# Substitutions in a minibinder against tRNA-specific adenosine deaminase

The target is tRNA-specific adenosine deaminase.

Target sequence: MDDHQAFMREAMAEAKLAAAKGNVAVGSIVVRDGRVVARGHNEVVSGHDPTAHAEIVALRRAGAALGTPVLAGCTLYTTLEPCPMCAAALSWARIDRVVIGALFPRTGGVRSLARILDLMGPVVHRVEVVAEVLPEECLGLLPPEYR

Starting binder sequence: DQEELARIRQTLNYQVLQELGREHGSEEVIESADIRILARLGENTFLLEVTYRDENGETVVEQRVMEKVAPENKDDV

The predicted pose of the binder on its target:
């Protein structure tokens, strides 16, 4: 079994929780040493927080769970391409890798609207990118209007 | 056509997840939820099969009649 697909399905479960609360259906998890150390989903509407994207929530929870602001050795799985804000946050978190479900041309900050990780890698921290793991399933969690 | 039905299913799935969220406090219900369109009853009205696992791990299969509505603008991804 492909470990990336299994972890992406866990991020997809988080996305469903976001949808159930009326948020955008995006979910993220943080994995280290083959174990999920934190989970998060979009809470922008339910939390009244314009910055509470799935990646931000998951990164904050990972830092708390591990007792460190430096997330070395961690991989973040997220169902939709991080926007420019979240892409920059990945670099500041010193995460090793991001694994993306679906690219998102309209707002994506990794390979689409912007290439934030390419800009920040040399000066802050290089984050490895693995893209398009279960992309159709991940994109299918969003209403068609987001496409 | 097939693309239209796929888009309709995506919208209905989002609506069902919101209904289940209001009805249940269990994350397992939401995480396990799946739908299947059984029939189109009108232009925007559909009969769905909704499947999920309840708090005891038991599979629940139920039917719902649901009206497809346009989602609100969701730009914060």
């Amino acid at each position: 079994m492909d470990d990336h697909q299994a972890f992406m399905r866990e991020a997809m479960a988080e996305a469903k929780l976001a949808a159930a609360k009326g948020n955008v259906a995006v979910g993220s998890i943080v994995v280290r040493d083959g174990r999920v150390v934190a989970r998060g989903h979009n809470e922008v509407v339910s939390g009244h927080d314009p910055t509470a994207h799935a990646e931000i929530v998951a990164l904050r929870r990972a830092g708390a769970a591990l007792g460190t602001p430096v997330l070395a050795g961690c991989t973040l799985y997220t169902t939709l391409e991080p926007c420019p804000m979240c892409a920059a946050a990945l670099s500041w978190a010193r995460i090793d890798r991001v694994v993306i479900g679906a690219l998102f041309p309209r707002t994506g900050g990794v390979r689409s609207l912007a290439r934030i990780l390419d800009l920040m890698g040399p000066v802050v921290h290089r984050v490895e990118v693995v893209a398009e793991v279960l992309p159709e399933e991940c994109l299918g969690l969003l209403p068609p209007e987001y496409r | 056509d097939q693309e239209e039905l796929a888009r309709i299913r995506q919208t209905l799935n989002y609506q069902v997840l919101q209904e289940l969220g209001r009805e249940h406090g269990s994350e397992e219900v939401i995480e396990s939820a799946d739908i299947r369109i059984l029939a189109r009853l009108g232009e925007n009205t559909f009969l769905l099969e909704v499947t999920y696992r309840d708090e005891n791990g038991e599979t629940v299969v139920e039917q719902r009649v649901m009206e497809k509505v346009a989602p609100e603008n969701k730009d914060d991804v």

All structures and binding outcomes here are predictions drawn from a modelled interface, and none has been measured.

## Trial 1: Gln17, Asp31 and Ile76

The starting binder, the first template, receives glutamine in place of Leu17, aspartate in place of Glu31 and isoleucine in place of Asp76. Binder Leu17 rests on target Lys16 and Ala19. Glu31 touches target Ala13 and Leu17, and Asp76 touches target Val44; their backbones hydrogen-bond to target Lys16 and Asn42, respectively.

Computed binding goes down sharply, and the template stays. No reliable bound arrangement emerges, so the loss cannot be traced to one substitution.

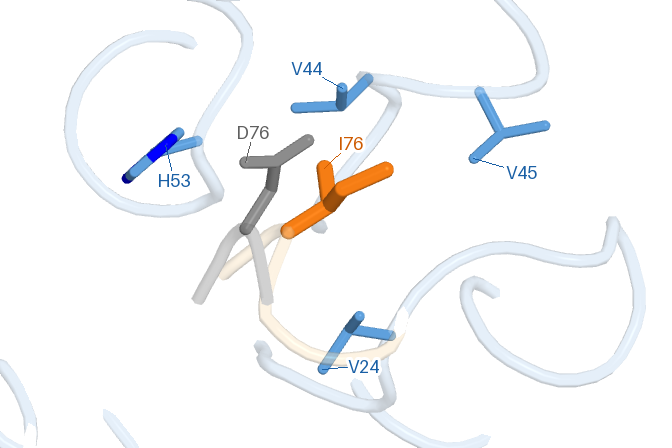
Isoleucine (orange) in place of Asp76 (gray), with target Val24, Val44, Val45 and His53 (blue). Dashes in these pictures mark polar contacts in a single prediction; the description keeps to bonds found in a majority of the models.

## Trial 2: Ser11 and Phe31

Serine goes in place of Thr11, which grazes target Pro144, and phenylalanine in place of Glu31, which lies against target Ala13 and Leu17.

The predicted effect is strongly negative, and the binder's placement becomes uncertain. An aromatic ring may be too bulky against the target helix, though the serine could also contribute.

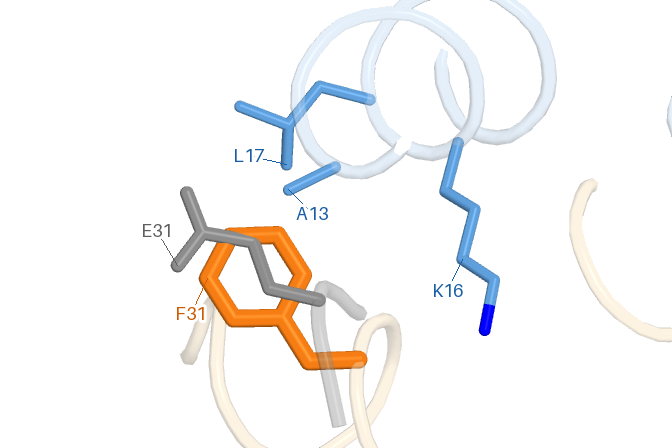
Phenylalanine in place of Glu31, with target Ala13, Lys16 and Leu17.

## Trial 3: Glu7 and Leu30

This trial puts glutamate in place of Arg7, which leans on target Pro144, and leucine in place of Ile30, which sits against target Lys16, Leu17 and Ala20.

The modelled interaction gets much weaker, leaving no dependable contacts to inspect. Either the charge reversal on the binder's first helix or the altered side-chain branching on its second could be responsible.

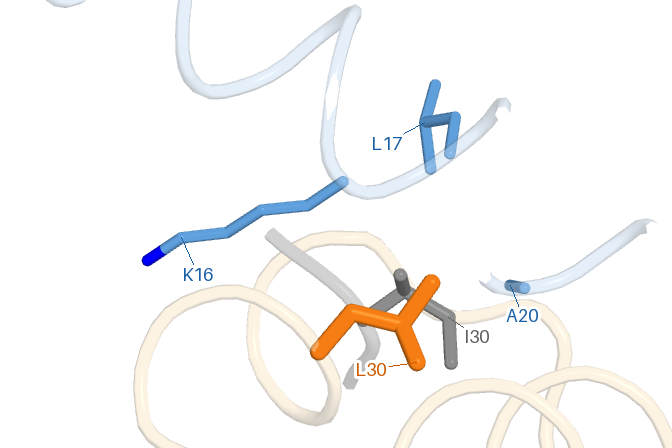
Leucine in place of Ile30, with target Lys16, Leu17 and Ala20.

## Trial 4: Tyr17

The only substitution is tyrosine in place of Leu17, where the binder's first helix meets target Lys16 and Ala19.

Computed binding goes down, and the variant finds no clear position on the target. Leucine probably fits the alanine methyl group and the lysine's hydrocarbon stem better than a large, rigid ring does.

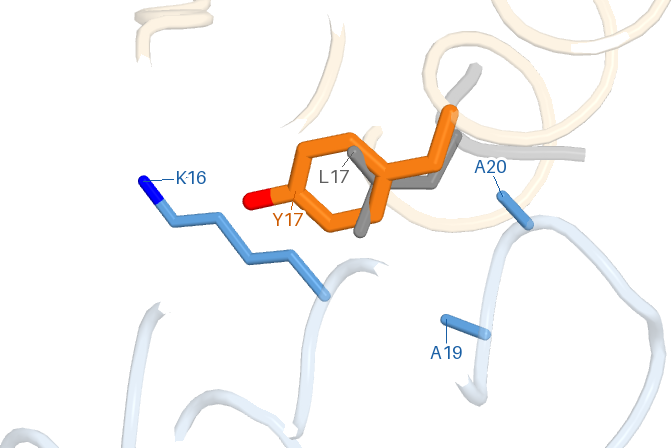
Tyrosine in place of binder Leu17, with target Lys16, Ala19 and Ala20.

## Trial 5: Phe77

The binder's tail takes phenylalanine in place of Val77. The valine contacts target Val24, Leu80 and Phe104, and its backbone hydrogen-bonds to target His53.

Predicted binding is about the same, so the template keeps valine. Phe77 lies against target Val24 and Tyr146, while binder Asp76 loses its contacts with target Asn42 and Val44. The tail seems to accommodate the ring by shifting, exchanging one set of contacts for another.

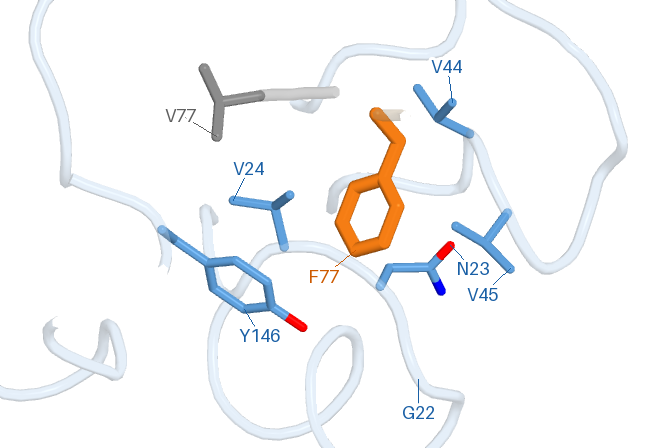
Phenylalanine in place of Val77, with the old binder overlaid on the new pose and target Val24, Val44 and Tyr146 among the residues drawn.

## Trial 6: Ile31 and Pro70

Isoleucine goes in place of Glu31, and proline in place of Ala70. Glu31 touches target Ala13 and Leu17 but holds its negative charge near target Glu14. Ala70, in a binder loop, has no consistent target contact.

The predicted effect is positive, and this design becomes the template. Ile31 keeps the packing and the backbone hydrogen bond to target Lys16 without the charge conflict, while Pro70 makes no steady contact. Binder Gln10 gains hydrogen bonds to the backbone of target Leu139 and Leu142, though the tail loses packing on target Val24, Pro143 and Tyr146. Relief of repulsion on a nonpolar patch is a plausible reason, but proline may also help by stiffening its loop.

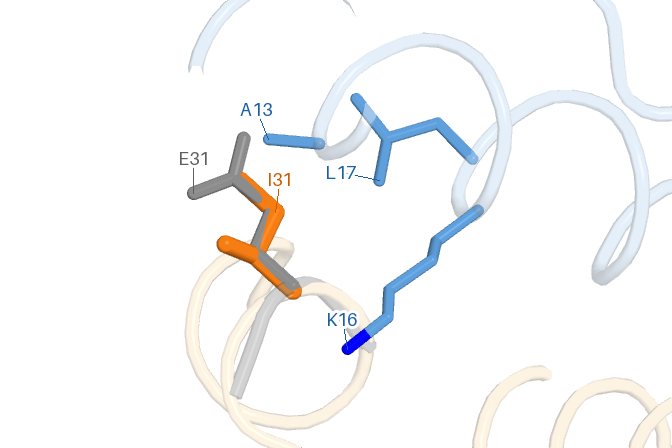
Isoleucine in place of Glu31, with target Ala13, Lys16 and Leu17.

## Trial 7: Val6, Gln14 and Glu76

The substitutions are valine in place of Ala6, glutamine in place of Tyr14 and glutamate in place of Asp76. Ala6 brushes target Arg147, and Asp76 touches target Val44. Tyr14 spans target Ala19 and Pro143 and hydrogen-bonds to the backbone of target Asn23.

Against the new template, computed binding goes far down, with no trustworthy pose. Losing a ring that bridges two target segments is a likely cause, although it is not tested alone.

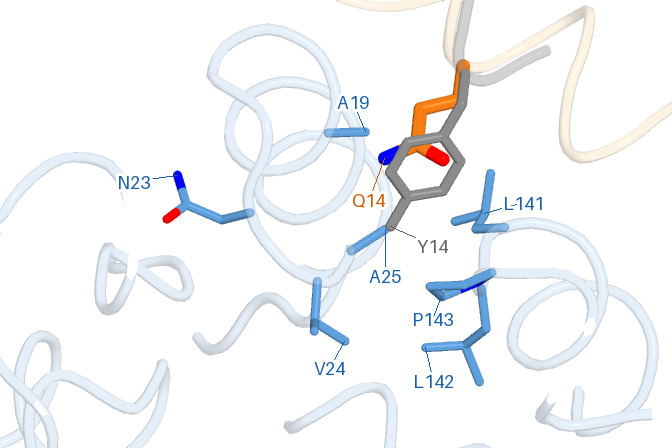
Glutamine in place of Tyr14, overlaid on the template's pose, with target Ala19, Asn23 and Pro143.

## Trial 8: Met18 and Lys27

Methionine stands in place of Gln18, which contacts target Ala20, and lysine in place of Glu27, which contacts target Leu17.

A much weaker modelled interaction results, and its geometry is unresolved. The old contacts do not explain a loss this large.

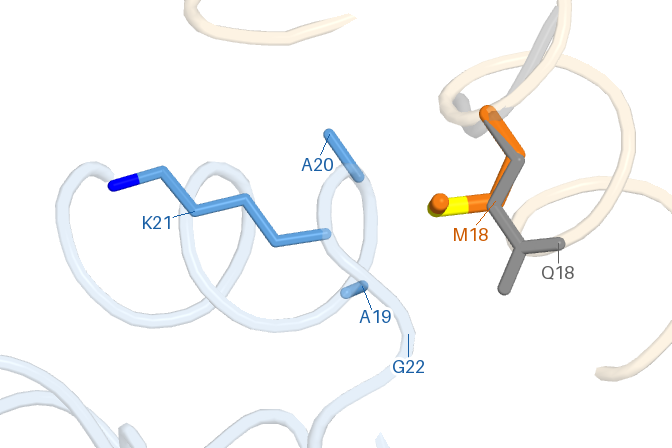
Methionine in place of Gln18, overlaid on the template's pose, with target Ala19, Ala20, Lys21 and Gly22.

## Trial 9: Glu2

Glutamate goes in place of Gln2, near the start of the binder's first helix and without a regular partner on the target.

Computed binding is essentially unchanged, and the template retains glutamine. Glu2 finds no steady partner either, which probably explains why the added charge matters so little.

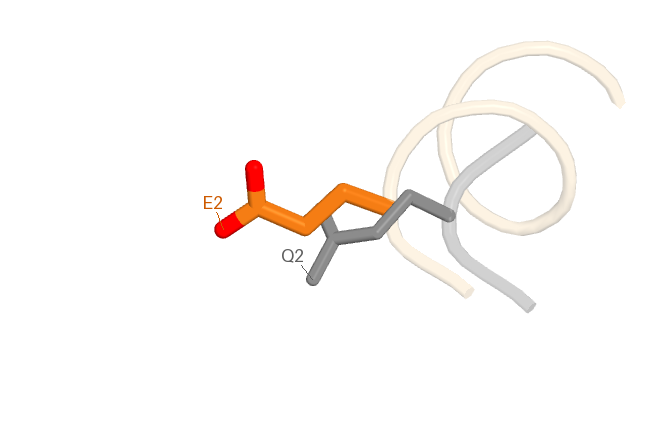
Glutamate in place of Gln2, with no target residue near enough to draw.

## Trial 10: Val10 and Glu33

This variant has valine in place of Gln10 and glutamate in place of Ala33. Gln10 lies against target Gly140, Pro144 and Arg147, hydrogen-bonding to that arginine and to the backbone of target Leu139 and Leu142. The backbone of Ala33 hydrogen-bonds to target Lys16.

The predicted effect is large and negative, and the complex is poorly defined. Valine's branching may sit badly in the helix, or glutamate may disturb the binder loop beside target Lys16.

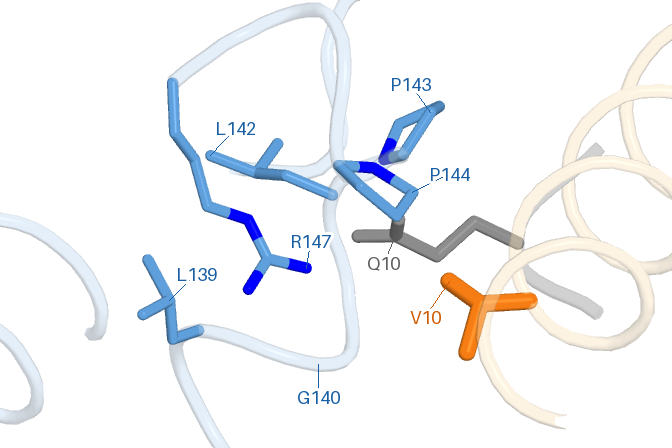
Valine in place of Gln10, with target Leu139, Gly140, Leu142, Pro144 and Arg147.

## Trial 11: Leu6, Glu17 and Glu31

The binder takes leucine in place of Ala6 and glutamate in place of both Leu17 and Ile31. Ala6 only skims target Arg147. Binder Leu17 covers target Lys16 and Ala19, while Ile31 covers target Ala13 and Leu17.

Computed binding goes down steeply, and no convincing pose remains. Two charges on largely nonpolar contacts are probably costly, and Glu31 may renew the repulsion from target Glu14, but the individual effects are unknown.

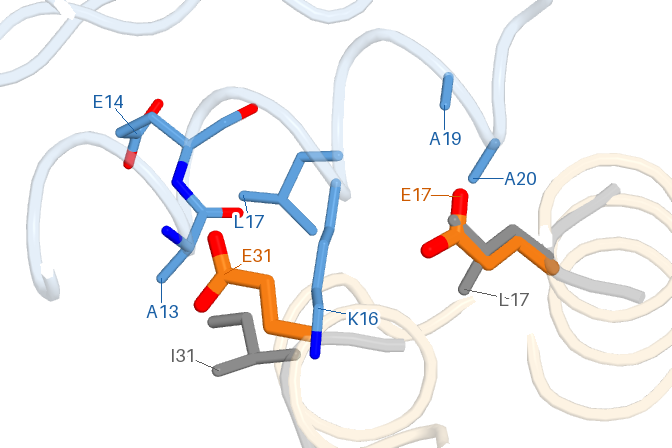
Glutamate in place of binder Ile31 and Leu17, overlaid on the template's pose, with target Ala13, Glu14, Lys16, Leu17 and Ala19.

## Trial 12: Val14, Ala30 and Ser76

Valine goes in place of Tyr14, alanine in place of Ile30 and serine in place of Asp76. Tyr14 reaches target Ala19, Asn23 and Pro143, Ile30 meets target Lys16, Leu17 and Ala20, and Asp76 touches target Val44.

The modelled interaction gets far weaker, and the binder cannot be placed with confidence. All three side chains shrink, so lost packing is a reasonable guess.

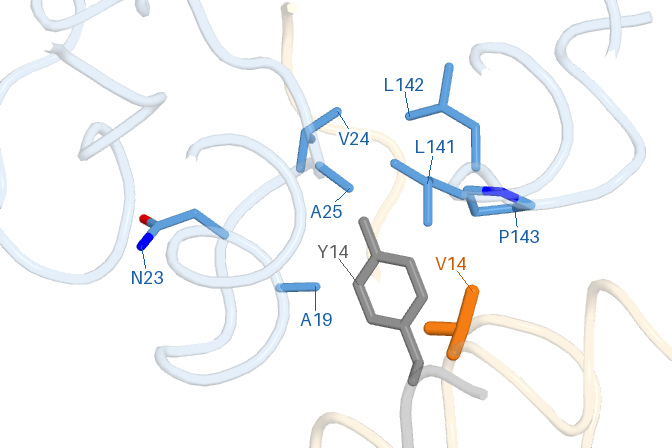
Valine in place of Tyr14, with target Ala19, Asn23, Ala25 and Pro143.

## Trial 13: Lys10

The single substitution is lysine in place of Gln10, which hydrogen-bonds to target Arg147 and the backbone of target Leu139 and Leu142.

The effect on predicted binding is severely negative, with no settled pose. A long, positively charged side chain may be both crowded here and repelled by target Arg147.

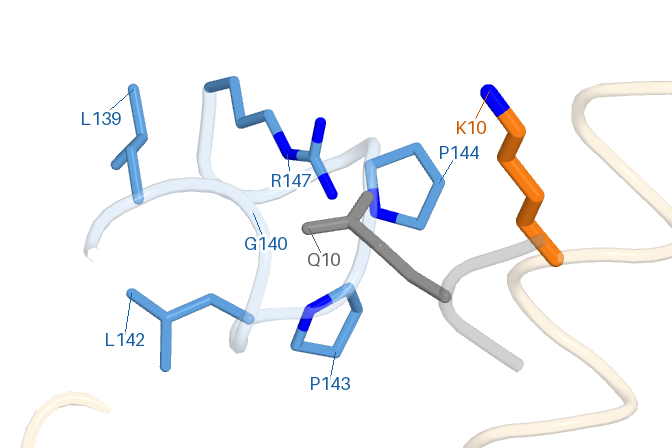
Lysine in place of Gln10, with target Leu139, Gly140, Leu142 and Arg147.

## Trial 14: Ala10

Alanine goes in place of Gln10, with its hydrogen bonds and its packing against target Gly140, Pro144 and Arg147.

Computed binding goes up, and Ala10 enters the template. It only grazes target Gly140, Leu142, Pro143 and Arg147, but binder Pro70 now meets target Glu145, and binder Pro71 gains target Pro143 and Tyr146. The glutamine's hydrogen bonds thus appear dispensable. A small, helix-favoring residue may let the binder's loop settle closer, without lysine's charge or valine's branching.

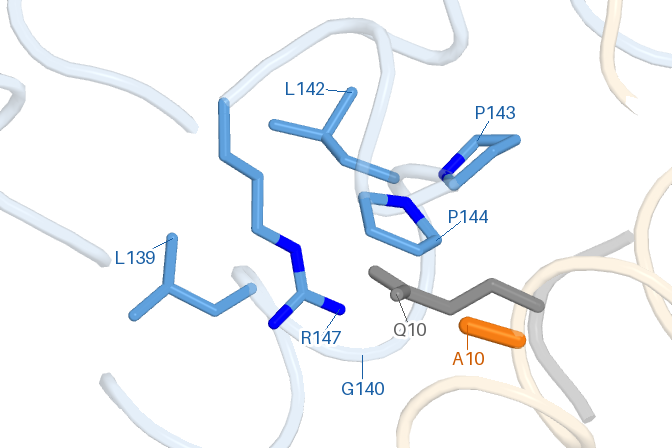
Alanine in place of Gln10, with target Gly140, Leu142, Pro143 and Arg147.

## Trial 15: Leu33

The loop after the binder's second helix takes leucine in place of Ala33, whose backbone hydrogen-bonds to target Lys16.

The modelled interaction becomes much weaker, and its contacts cannot be read reliably. Because the old contact uses the backbone, a larger side chain may crowd the site or reshape the loop. That would also fit the earlier loss in the variant carrying Glu33.

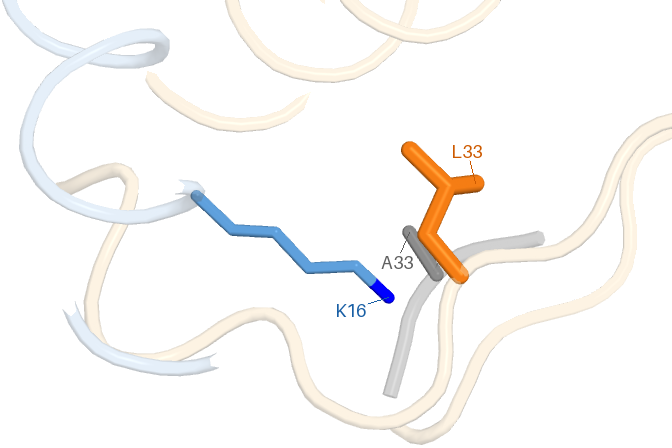
Leucine in place of Ala33, overlaid on the template's pose, with target Lys16.

## Trial 16: Gln10, Ala35 and Arg63

This trial puts glutamine in place of Ala10, alanine in place of Ile35 and arginine in place of Gln63. Ala10 lightly touches target Gly140, Leu142, Pro143 and Arg147. The other two lie on binder strands without steady target contacts.

The predicted effect is positive, and all three pass into the template. Gln10 rests on target Gly140 and hydrogen-bonds to target Arg147, while Ala35 and Arg63 remain without steady partners. Target Glu145 gains a hydrogen bond from binder Thr11 and a salt bridge with binder Lys68, and binder Val77 loses its backbone bond to target His53. The strand substitutions may adjust how the fold presents its surface, but no single change can be credited.

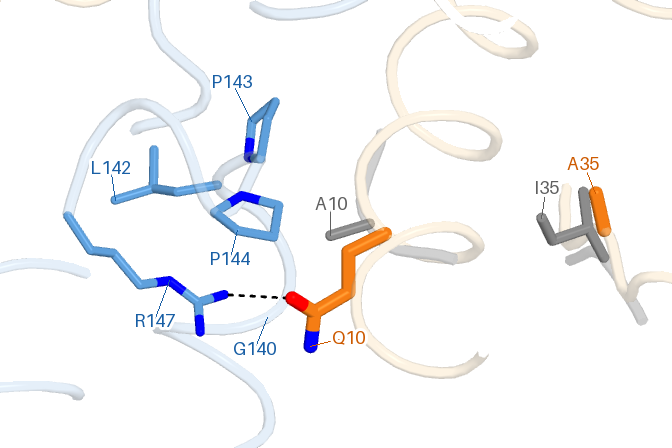
Glutamine in place of Ala10 and alanine in place of Ile35, with target Gly140, Pro143, Pro144 and Arg147.

## Trial 17: Arg21 and Leu77

Arginine goes in place of Gly21, which just reaches target Ala20, and leucine in place of Val77, now against target Val24, Phe104 and Tyr146.

Computed binding goes down heavily, leaving the pose in doubt. An earlier template tolerates phenylalanine at position 77, so crowding by arginine seems the likelier cause, though the two are not separated.

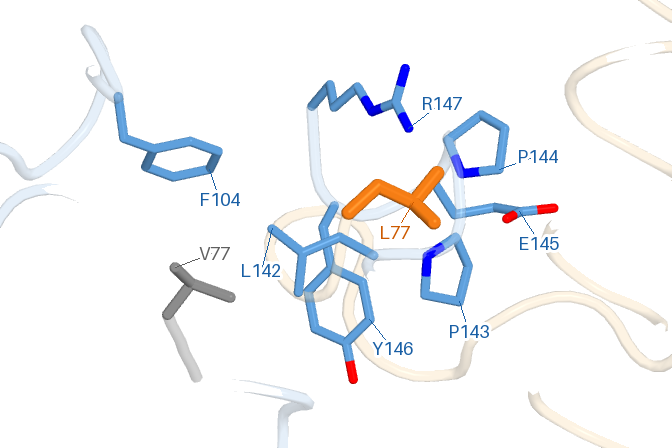
Leucine in place of Val77, overlaid on the template's pose, with target Phe104, Pro143 and Tyr146.

## Trial 18: Ser17, Leu71 and Gly76

The binder receives serine in place of Leu17, leucine in place of Pro71 and glycine in place of Asp76. Its Leu17 contacts target Lys16 and Ala19, Pro71 lies along target Pro143, Glu145 and Tyr146, and Asp76 touches target Val24.

The predicted effect is strongly negative, with no well-defined complex, and the template stays. Reduced nonpolar contact on the helix and a more flexible tail could both contribute.

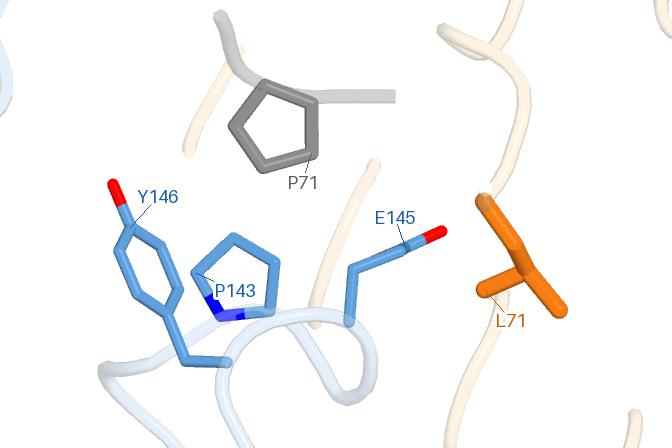
Leucine in place of Pro71, overlaid on the template's pose, with target Pro143, Glu145 and Tyr146.

## The design with Ile31, Ala35, Arg63 and Pro70

The best design comes from trial 16. Its modelled interaction is far stronger than the starting binder's, and its interface is predicted with confidence. It carries isoleucine in place of Glu31, alanine in place of Ile35, arginine in place of Gln63 and proline in place of Ala70, with position 10 back at glutamine.

Final sequence: DQEELARIRQTLNYQVLQELGREHGSEEVIISADARILARLGENTFLLEVTYRDENGETVVERRVMEKVPPENKDDV

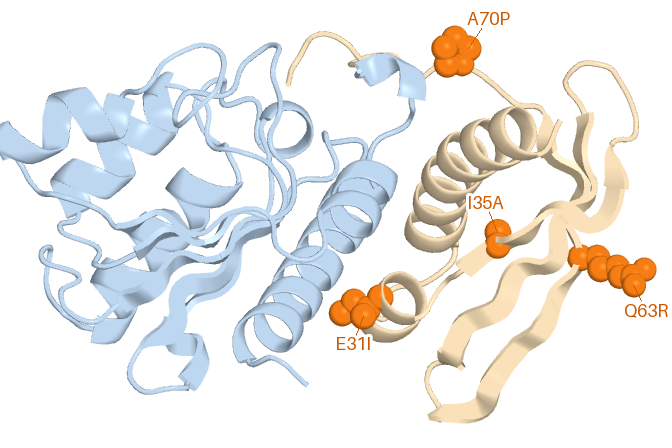
The final complex, with the target pale blue, the binder pale orange and the side chains that differ from the start as orange spheres.

## What this target wants from a binder

The predictions favor medium-sized aliphatic side chains against the target helix bearing Ala13, Lys16, Leu17, Ala19 and Ala20. Binder Leu17, Ile30 and Ile31 supply them, and a small Ala33 suits the backbone contact with target Lys16. Binder Tyr14 links that helix to target Pro143 with an aromatic ring and hydrogen-bonds to the backbone of target Asn23. The evidence for binder positions 14, 30 and 31 comes only from combined substitutions.

Near target Arg147, the predictions accept alanine or glutamine at binder position 10. Binder Pro70 and Pro71 provide packing on the stretch from target Pro143 to Tyr146, while binder Thr11 and Lys68 give target Glu145 a hydrogen bond and an opposite charge. The tail's contacts vary between designs, with valine or phenylalanine at position 77 comparable in the starting binder.

Computed binding argues most directly against lysine at binder position 10, tyrosine at 17 and leucine at 33, each unfavorable alone. Less directly, it argues against polar residues at 17, acidic or aromatic residues at 31, bulk at 21, and replacing Tyr14 or Ile30.